# Mutating a minibinder against the molybdopterin synthase sulfur carrier subunit

Target, the molybdopterin synthase sulfur carrier subunit from Mesobacillus foraminis: MSTFILIFLNKTKTAVTNLDFPFKIKIKGKGKSRMQVKVFANLRDICGGVQVEVIPEGNRVIDILDKMIEKFPEMEEEILTPQKELKPFVHVYINGKNIVHLEELETRVAENDQFALFPPVAGG

Starting design, a minibinder of 64 residues: PVTAEDIRDAYRPAMASVERAIRRANAALADGDEDEESLLASLRLIRKAIESAIEFLQFILSLA

Computed backbone of the complex, before any changes:
């Protein structure tokens, strides 16, 4: 049920049948947050800076990483295995906590969370 | 809030990055390739690892 339209009308219990759109009105107000991702080591060369802004499709760590890779394809080899798992020496921190102590790639992040991506130093 | 345990937990990957760079530099030198270019490359690798570790720990500490 669309909360936006119900709130606006606020007292109408009109049964609008056969059109489906009162139940199927898609609210496009719950947008994806801008995420700032602090990057280190070789990732700075790939991204051209010390942090990257992305607008992920979802609010999980993996959703953010997918958008970073979409923006910088070279990053995929640095942070993920071919099976799309985090490489063993790549670390993700949310508000100073390693995601291995949270829900790993399924960890949910909020707009103001501090997201850091720390890869191994790749020196040839 | 960031705890002492969180800081300790960030310390491990930072130190592991430096240790890995040192091991790779030592392995390269052990192949008997001690020319100036190889030595400089090894030193740059170690420096980069130390700089990255420092910056990462500074970021973590800024959250404390």
């Amino acid at each position: 049920m669309s909360t936006f339209i119900l709130i606006f009308l606020n007292k109408t219990k009109t049964a609008v049948t056969n059109l489906d759109f009162p139940f199927k009105i898609k609210i496009k107000g719950k947008g994806k947050s801008r995420m700032q991702v602090k990057v280190f080591a070789n990732l700075r060369d790939i991204c051209g800076g010390v942090q990257v802004e992305v607008i992920p499709e979802g609010n999980r760590v993996i959703d953010i990483l997918d958008k970073m890779i979409e923006k910088f394809p070279e990053m995929e080899e640095e942070i993920l295995t071919p099976q799309k798992e985090l490489k063993p020496f790549v670390h993700v921190y949310i508000n100073g906590k390693n995601i291995v102590h949270l829900e790993e790639l399924e960890t949910r992040v909020a707009e103001n969370d501090q997201f850091a991506l720390f890869p191994p130093v790749a020196g040839g | 809030p960031v705890t002492a345990e969180d800081i300790r937990d960030a310390y491990r990957p930072a130190m592991a990055s430096v240790e890995r760079a040192i091991r790779r530099a030592n392995a390269a030198l052990a192949d008997g390739d001690e020319d100036e270019e190889s030595l400089l490359a090894s030193l740059r690798l170690i420096r980069k690892a130390i700089e990255s570790a420092i910056e990462f720990l500074q970021f973590i500490l800024s959250l404390a």

The site combined an aromatic surface (target Phe40, Phe89, His91, Tyr93 and Phe118), polar neighbors such as Lys38, Lys97 and His101, and the target's tail from Pro119 to Gly124. The binder met it with two helices.

All structures and binding effects described here were computed, and none was measured. Each round tested one mutation against the reference, meaning the best design up to that point. A mutation was carried forward only when it produced a new reference.

## Round 1: asparagine in place of Ser17

With asparagine in place of Ser17, predicted affinity rose. On the binder's first helix, serine had rested against target Phe118. Asparagine instead hydrogen bonded to the backbone of target Pro119 and Val121 and lay against Pro120 and Val121, while binder Ala14 picked up Phe118. The longer amide probably reached backbone groups that serine could not. This variant became the reference.

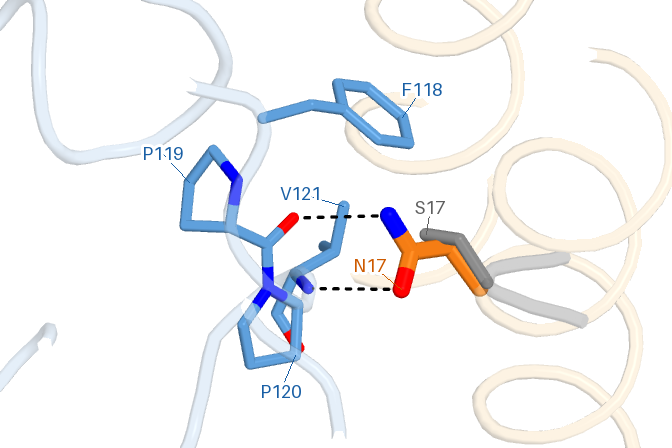
Asparagine (new, orange) in place of binder Ser17 (old, gray), with target Phe118, Pro119, Pro120 and Val121 in blue. In every panel, a dashed line is a polar contact in that particular model; the text follows the consensus of the predictions, so the two can differ.

## Round 2: tyrosine in place of Phe56

Tyrosine in place of Phe56 made predicted affinity fall sharply. The phenylalanine, on the binder's second helix, had nestled among target Phe40, Tyr93 and Phe118, and the variant could not be placed reliably on the target. An added hydroxyl may have lacked room or a polar partner among those rings.

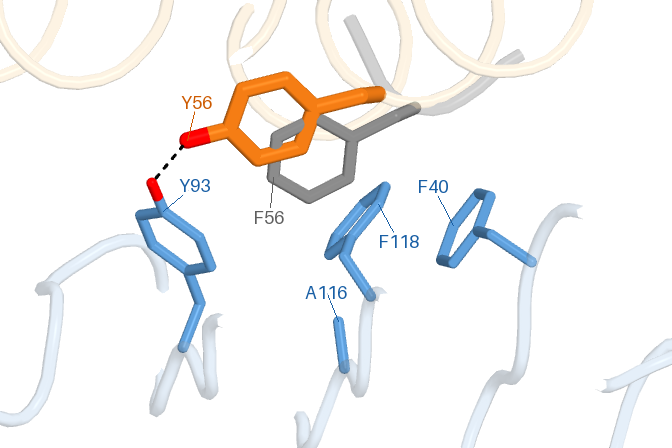
Tyrosine in place of binder Phe56, with target Phe40, Tyr93, Ala116 and Phe118.

## Round 3: histidine in place of Ala49

Predicted affinity fell steeply with histidine in place of Ala49. The second-helix alanine had touched target Val121, whereas the histidine variant had no dependable binding mode. A spot this close to the target's tail probably could not accommodate a ring.

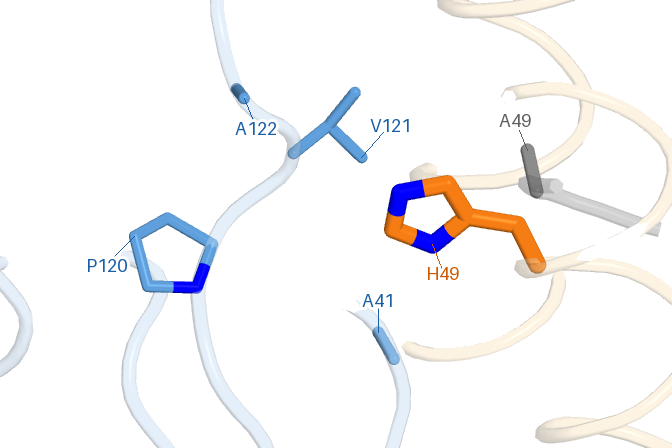
Histidine in place of binder Ala49, with target Ala41, Pro120, Val121 and Ala122.

## Round 4: glycine in place of Ala10

Glycine in place of Ala10 brought a large fall in predicted affinity. The alanine had only grazed target Tyr93, yet without it the modelled complex became uncertain. So light a contact hardly explained the loss. Glycine's flexibility may have destabilized the binder's first helix.

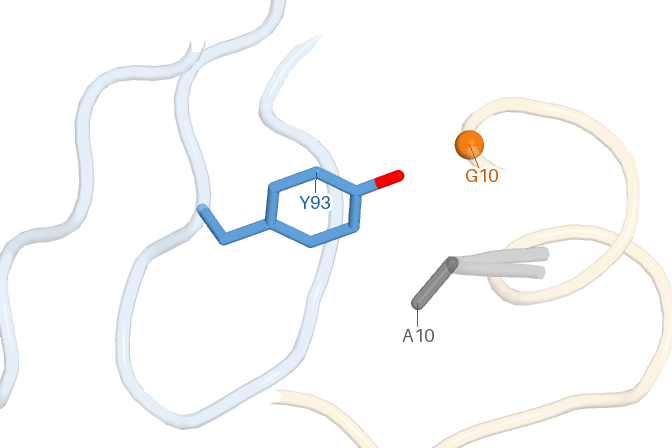
Glycine in place of binder Ala10, beside target Tyr93.

## Round 5: tyrosine in place of Phe59

Tyrosine in place of Phe59 raised predicted affinity. Late in the binder's second helix, phenylalanine had lain against target Lys38, Phe40, Gln114 and Ala116. Tyrosine kept all of these except Gln114. A hydroxyl is plausible in such partly polar surroundings, but no new hydrogen bond appeared, so the contacts left the gain unexplained. The reference now carried Asn17 and Tyr59.

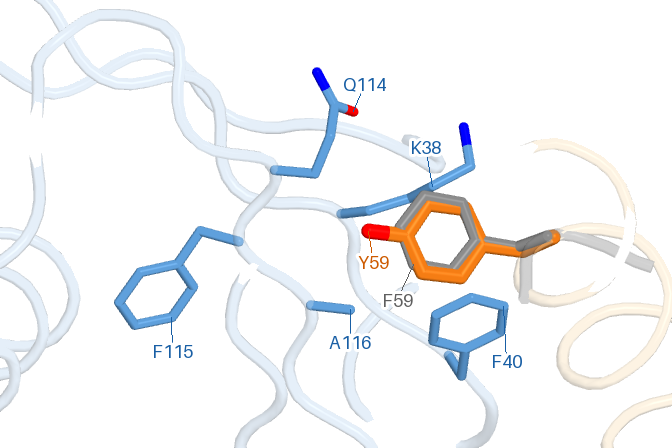
Tyrosine in place of binder Phe59, with target Lys38, Phe40, Gln114, Phe115 and Ala116.

## Round 6: arginine in place of Ser52

When arginine stood in place of Ser52, predicted affinity fell heavily. The small second-helix serine had sat against target Ala41, and the variant yielded no trustworthy arrangement with the target. A long, charged side chain was probably hard to fit where the two proteins came so close.

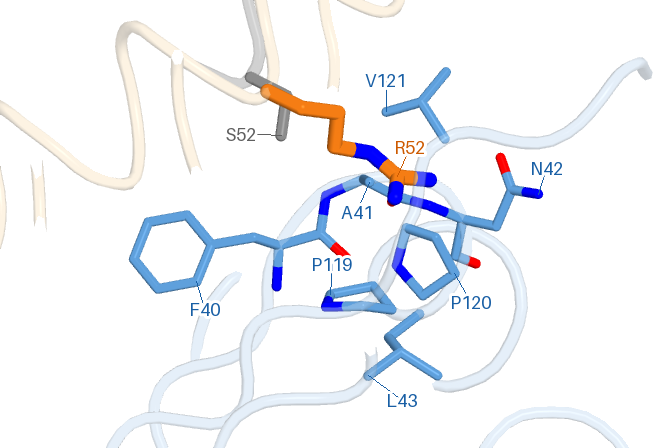
Arginine in place of binder Ser52, overlaid on the earlier design's pose, with target Phe40 to Leu43 and Pro119 to Val121.

## Round 7: glutamine in place of Glu5

Glutamine in place of Glu5 left predicted affinity about level. Near the start of the binder's first helix, glutamate had brushed target His101, and glutamine leaned on it more fully. Neither the charge nor the closer contact seemed to matter much at this edge, and Glu5 stayed.

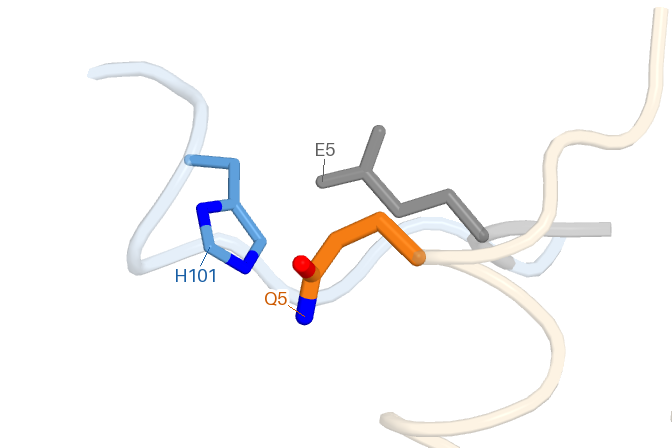
Glutamine in place of binder Glu5, beside target His101.

## Round 8: leucine in place of Phe56

A steep fall in predicted affinity followed leucine in place of Phe56. The ring's fit against target Phe40, Tyr93 and Phe118 gave way to a complex that could not be modelled with confidence. Leucine is hydrophobic, but smaller and not flat. Together with round 2, this suggested that the pocket required both the shape and the nonpolar edge of phenylalanine.

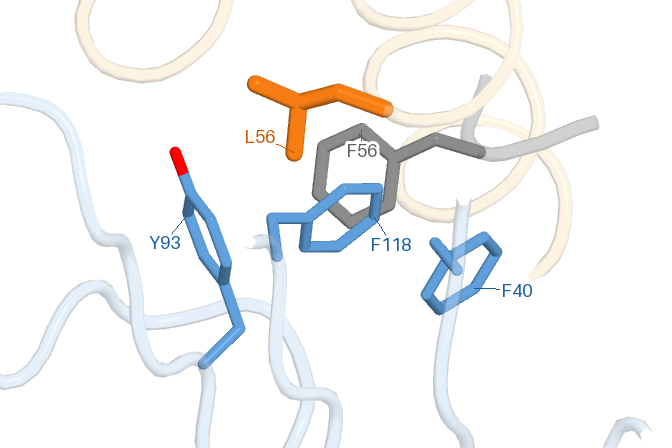
Leucine in place of binder Phe56, with target Phe40, Tyr93 and Phe118.

## Round 9: serine in place of Asn17

Putting serine back in place of Asn17 caused predicted affinity to fall markedly. The hydrogen bonds to the backbone of target Pro119 and Val121 disappeared, as did the packing against Pro120 and Val121. Serine returned to target Phe118, which binder Pro13 and Ala14 no longer touched. The reversal supported the value of the amide, this time with Tyr59 present.

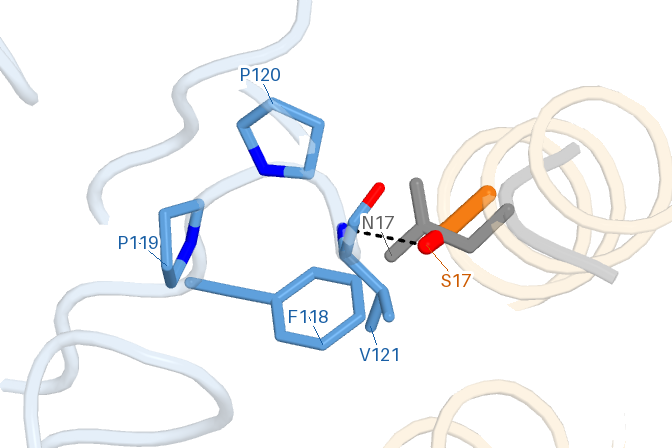
Serine in place of binder Asn17, with target Phe118, Pro119, Pro120 and Val121.

## Round 10: lysine in place of Leu45

Predicted affinity fell far below the reference with lysine in place of Leu45. From the binder's second helix, leucine had covered target Val121 and Gly123, while lysine only skimmed Gly123 and Gly124. Binder Lys48 also lost Val121. New contacts from binder Asp6 to target Lys97 and binder Asn17 to target Phe118 did not compensate. The uncharged side chains of the tail probably suited a hydrophobic partner better.

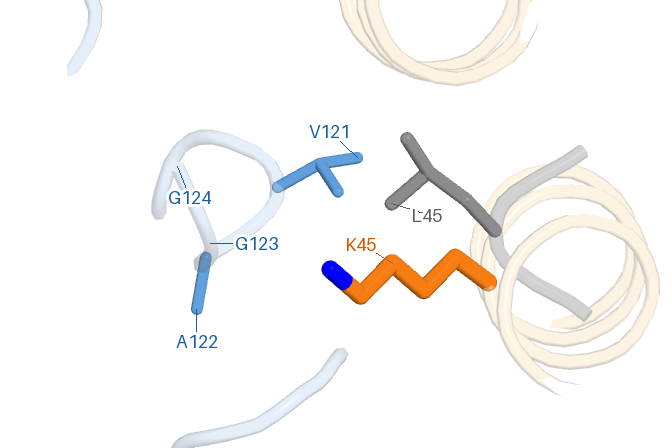
Lysine in place of binder Leu45, with target Val121, Ala122, Gly123 and Gly124.

## Round 11: leucine in place of Pro13

With leucine in place of Pro13, predicted affinity fell. The first-helix proline had contacted target His91 and Phe118, and leucine exchanged Phe118 for Tyr93. Binder Tyr59 gained a hydrogen bond to the backbone of target Gln114, and binder Ile60 reached Tyr93. However, binder Asp9 lost its backbone hydrogen bond to Tyr93, while binder Ala14 and Asn17 lost target Phe118 and Pro120, respectively. Nonpolar bulk here seemed to disturb more than it added.

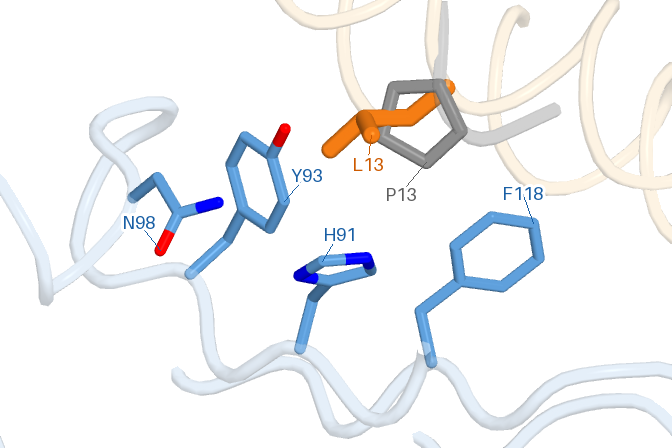
Leucine in place of binder Pro13, with target His91, Tyr93, Asn98 and Phe118.

## Round 12: lysine in place of Arg20

Lysine in place of Arg20 lowered predicted affinity. On the binder's first helix, arginine had made glancing contact with target Phe89 and Pro120. Lysine instead met target Gly124 and hydrogen bonded to its backbone, and binder Lys48 lost target Asn42. The charge was unchanged, and the contacts gave no clear cause. A bond to a probably mobile chain end may have been worth little.

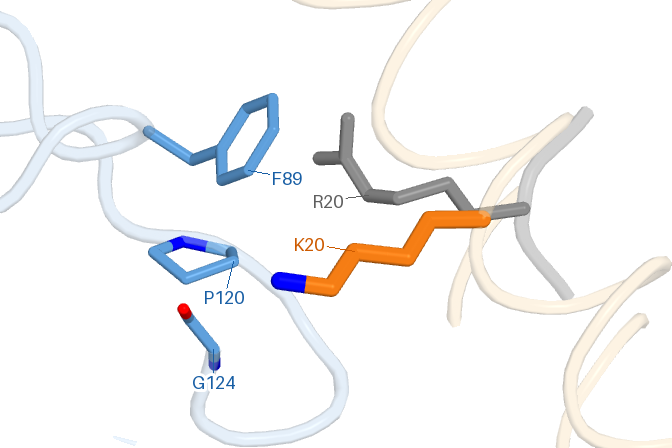
Lysine in place of binder Arg20, with target Phe89, Pro120 and Gly124.

## Round 13: phenylalanine in place of Ala14

Phenylalanine in place of Ala14 led to a large fall in predicted affinity. The first-helix alanine had touched target Phe118. The ring added target His91, but the binder shifted. Binder Asp9 lost its hydrogen bonds to target Tyr93 and His101, and binder Pro13 lost Phe118. New contacts formed with target Lys97, Tyr93 and Ala41, yet the ring appeared too bulky for the original seating.

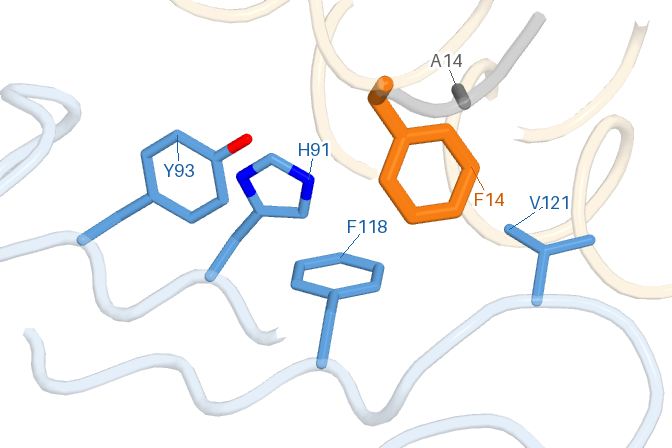
Phenylalanine in place of binder Ala14, with target His91, Tyr93, Phe118 and Val121.

## Round 14: aspartate in place of Pro13

With aspartate in place of Pro13, predicted affinity rose sharply. Where proline had contacted target His91 and Phe118, aspartate lay against His91 and Tyr93 and hydrogen bonded to Tyr93 and Asn98. Binder Ala10 settled against Tyr93 and formed a backbone hydrogen bond to it, and binder Ala16 reached target Phe89. In exchange, binder Ala14 let go of Phe118 and binder Asn17 of target Val121.

Leucine had also removed the proline and touched His91 and Tyr93, so the carboxylate's hydrogen bonds were the likelier source of the gain. Asp13 joined Asn17 and Tyr59 in the reference.

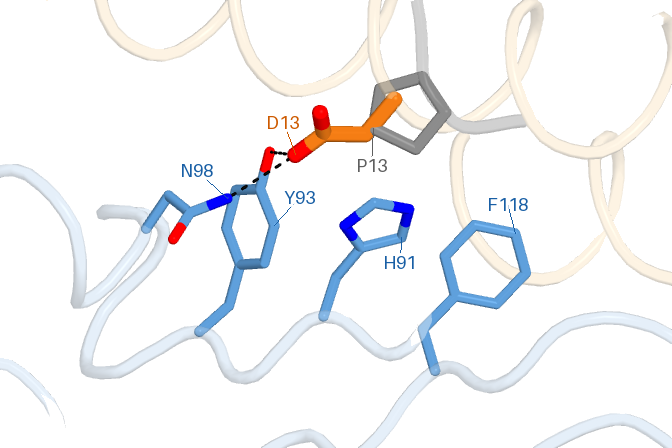
Aspartate in place of binder Pro13, with target His91, Tyr93, Asn98 and Phe118.

## Round 15: aspartate in place of Arg44

Predicted affinity was essentially unchanged by aspartate in place of the binder's Arg44. Neither side chain made lasting contact with the target from this second-helix position, which probably explained why reversing the charge mattered so little. The reference kept arginine.

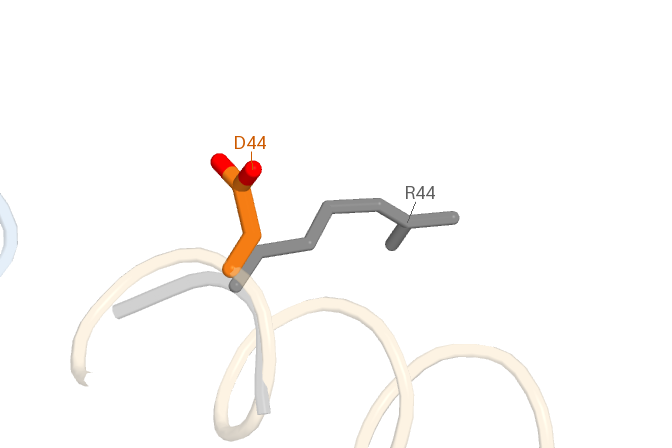
Aspartate in place of binder Arg44, with no target residue near enough to be drawn.

## Round 16: serine in place of Ala49

Serine in place of Ala49 held predicted affinity roughly steady. Like alanine, it touched target Val121. Binder Lys48 also reached Val121 and binder Ser52 met target Ala41, without evident benefit. Set beside the histidine result, this suggested that size was the main constraint here. Alanine was retained.

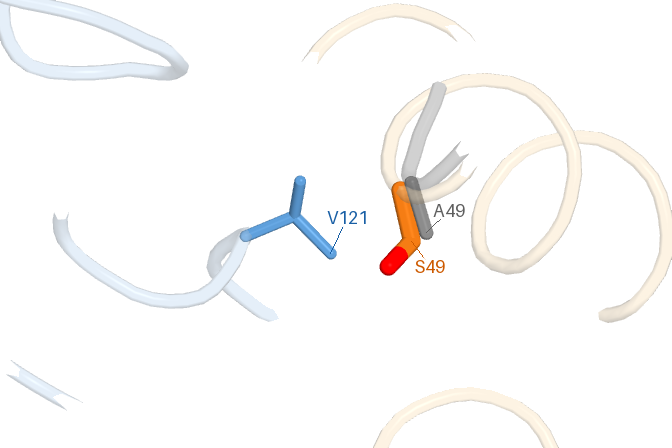
Serine in place of binder Ala49, beside target Val121.

## Round 17: phenylalanine in place of Tyr59

Restoring phenylalanine in place of Tyr59 made no appreciable difference to predicted affinity. The ring kept target Lys38, Phe40 and Ala116 and regained Gln114. Tyrosine's advantage from round 5 thus did not recur with Asp13 present, for reasons the contacts did not reveal. Tyr59 stayed in the reference.

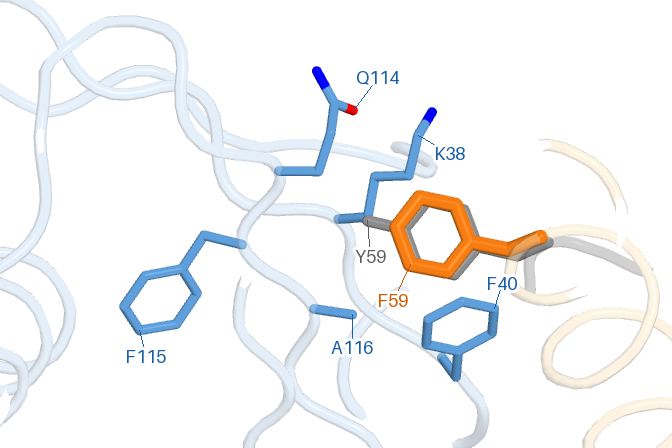
Phenylalanine in place of binder Tyr59, with target Lys38, Phe40, Gln114, Phe115 and Ala116.

## Round 18: tyrosine in place of Leu45

With tyrosine in place of Leu45, predicted affinity stayed about the same. Leucine had by then been touching only target Gly123. Tyrosine spread across Val121, Gly123 and Gly124, and binder Arg24 hydrogen bonded to the Gly123 backbone. The tail seemed to accept a large uncharged partner without rewarding the extra coverage, and leucine remained.

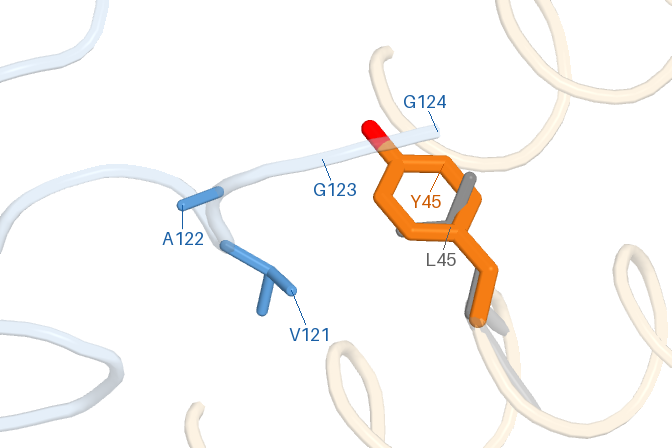
Tyrosine in place of binder Leu45, with target Val121, Ala122, Gly123 and Gly124.

## Round 19: leucine in place of Tyr59

Leucine in place of Tyr59 left predicted affinity near that of the reference. It kept target Lys38 and Phe40 and traded Ala116 for Gln114, while binder Ser52 gained target Ala41. In this background, nonpolar bulk apparently sufficed without a ring. The mutation was not adopted.

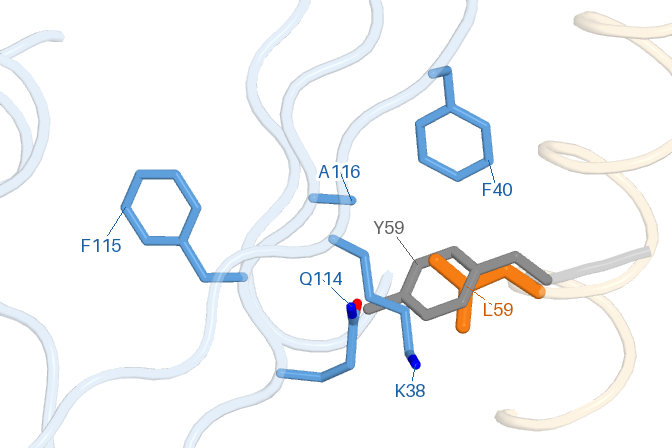
Leucine in place of binder Tyr59, with target Lys38, Phe40, Gln114, Phe115 and Ala116.

## The final design

The best design was the reference from round 14, with Asp13, Asn17 and Tyr59. Its predicted affinity was far above that of the start, and its interface was modelled with confidence.

Final sequence: PVTAEDIRDAYRDAMANVERAIRRANAALADGDEDEESLLASLRLIRKAIESAIEFLQYILSLA

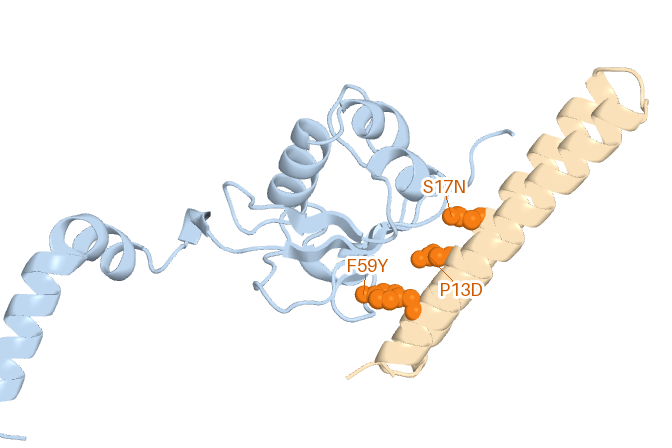
The whole final complex, with the target in pale blue, the binder in pale orange and the side chains that differ from the start as orange spheres.

## What this target wants from a binder

On the binder's first helix, the predictions favored short side chains able to form hydrogen bonds. Asp13 bonded to target Tyr93 and Asn98. Asn17, which first engaged the tail, ended up bonded to target His91 and the backbone of Phe89. Arginine was preferred to lysine at binder position 20, where it finally lay against target Phe89 and Pro120 and bonded to the Val121 backbone.

On the second helix, they favored phenylalanine at position 56, among target Phe40, Tyr93 and Phe118. Position 59 accepted tyrosine, phenylalanine or leucine once Asp13 was present, and position 45 accepted leucine or tyrosine against the tail. Salt bridges from binder Asp6 to target Lys97 and from binder Glu55 to target Arg44 flanked the interface, although neither was tested by mutation.

Close approaches favored small residues: alanine at binder positions 10 and 14, alanine or serine at 49, and serine at 52. The predictions argued against large side chains at 14, 49 and 52, glycine at 10, leucine at 13, serine at 17, lysine at 45, and tyrosine or leucine at 56.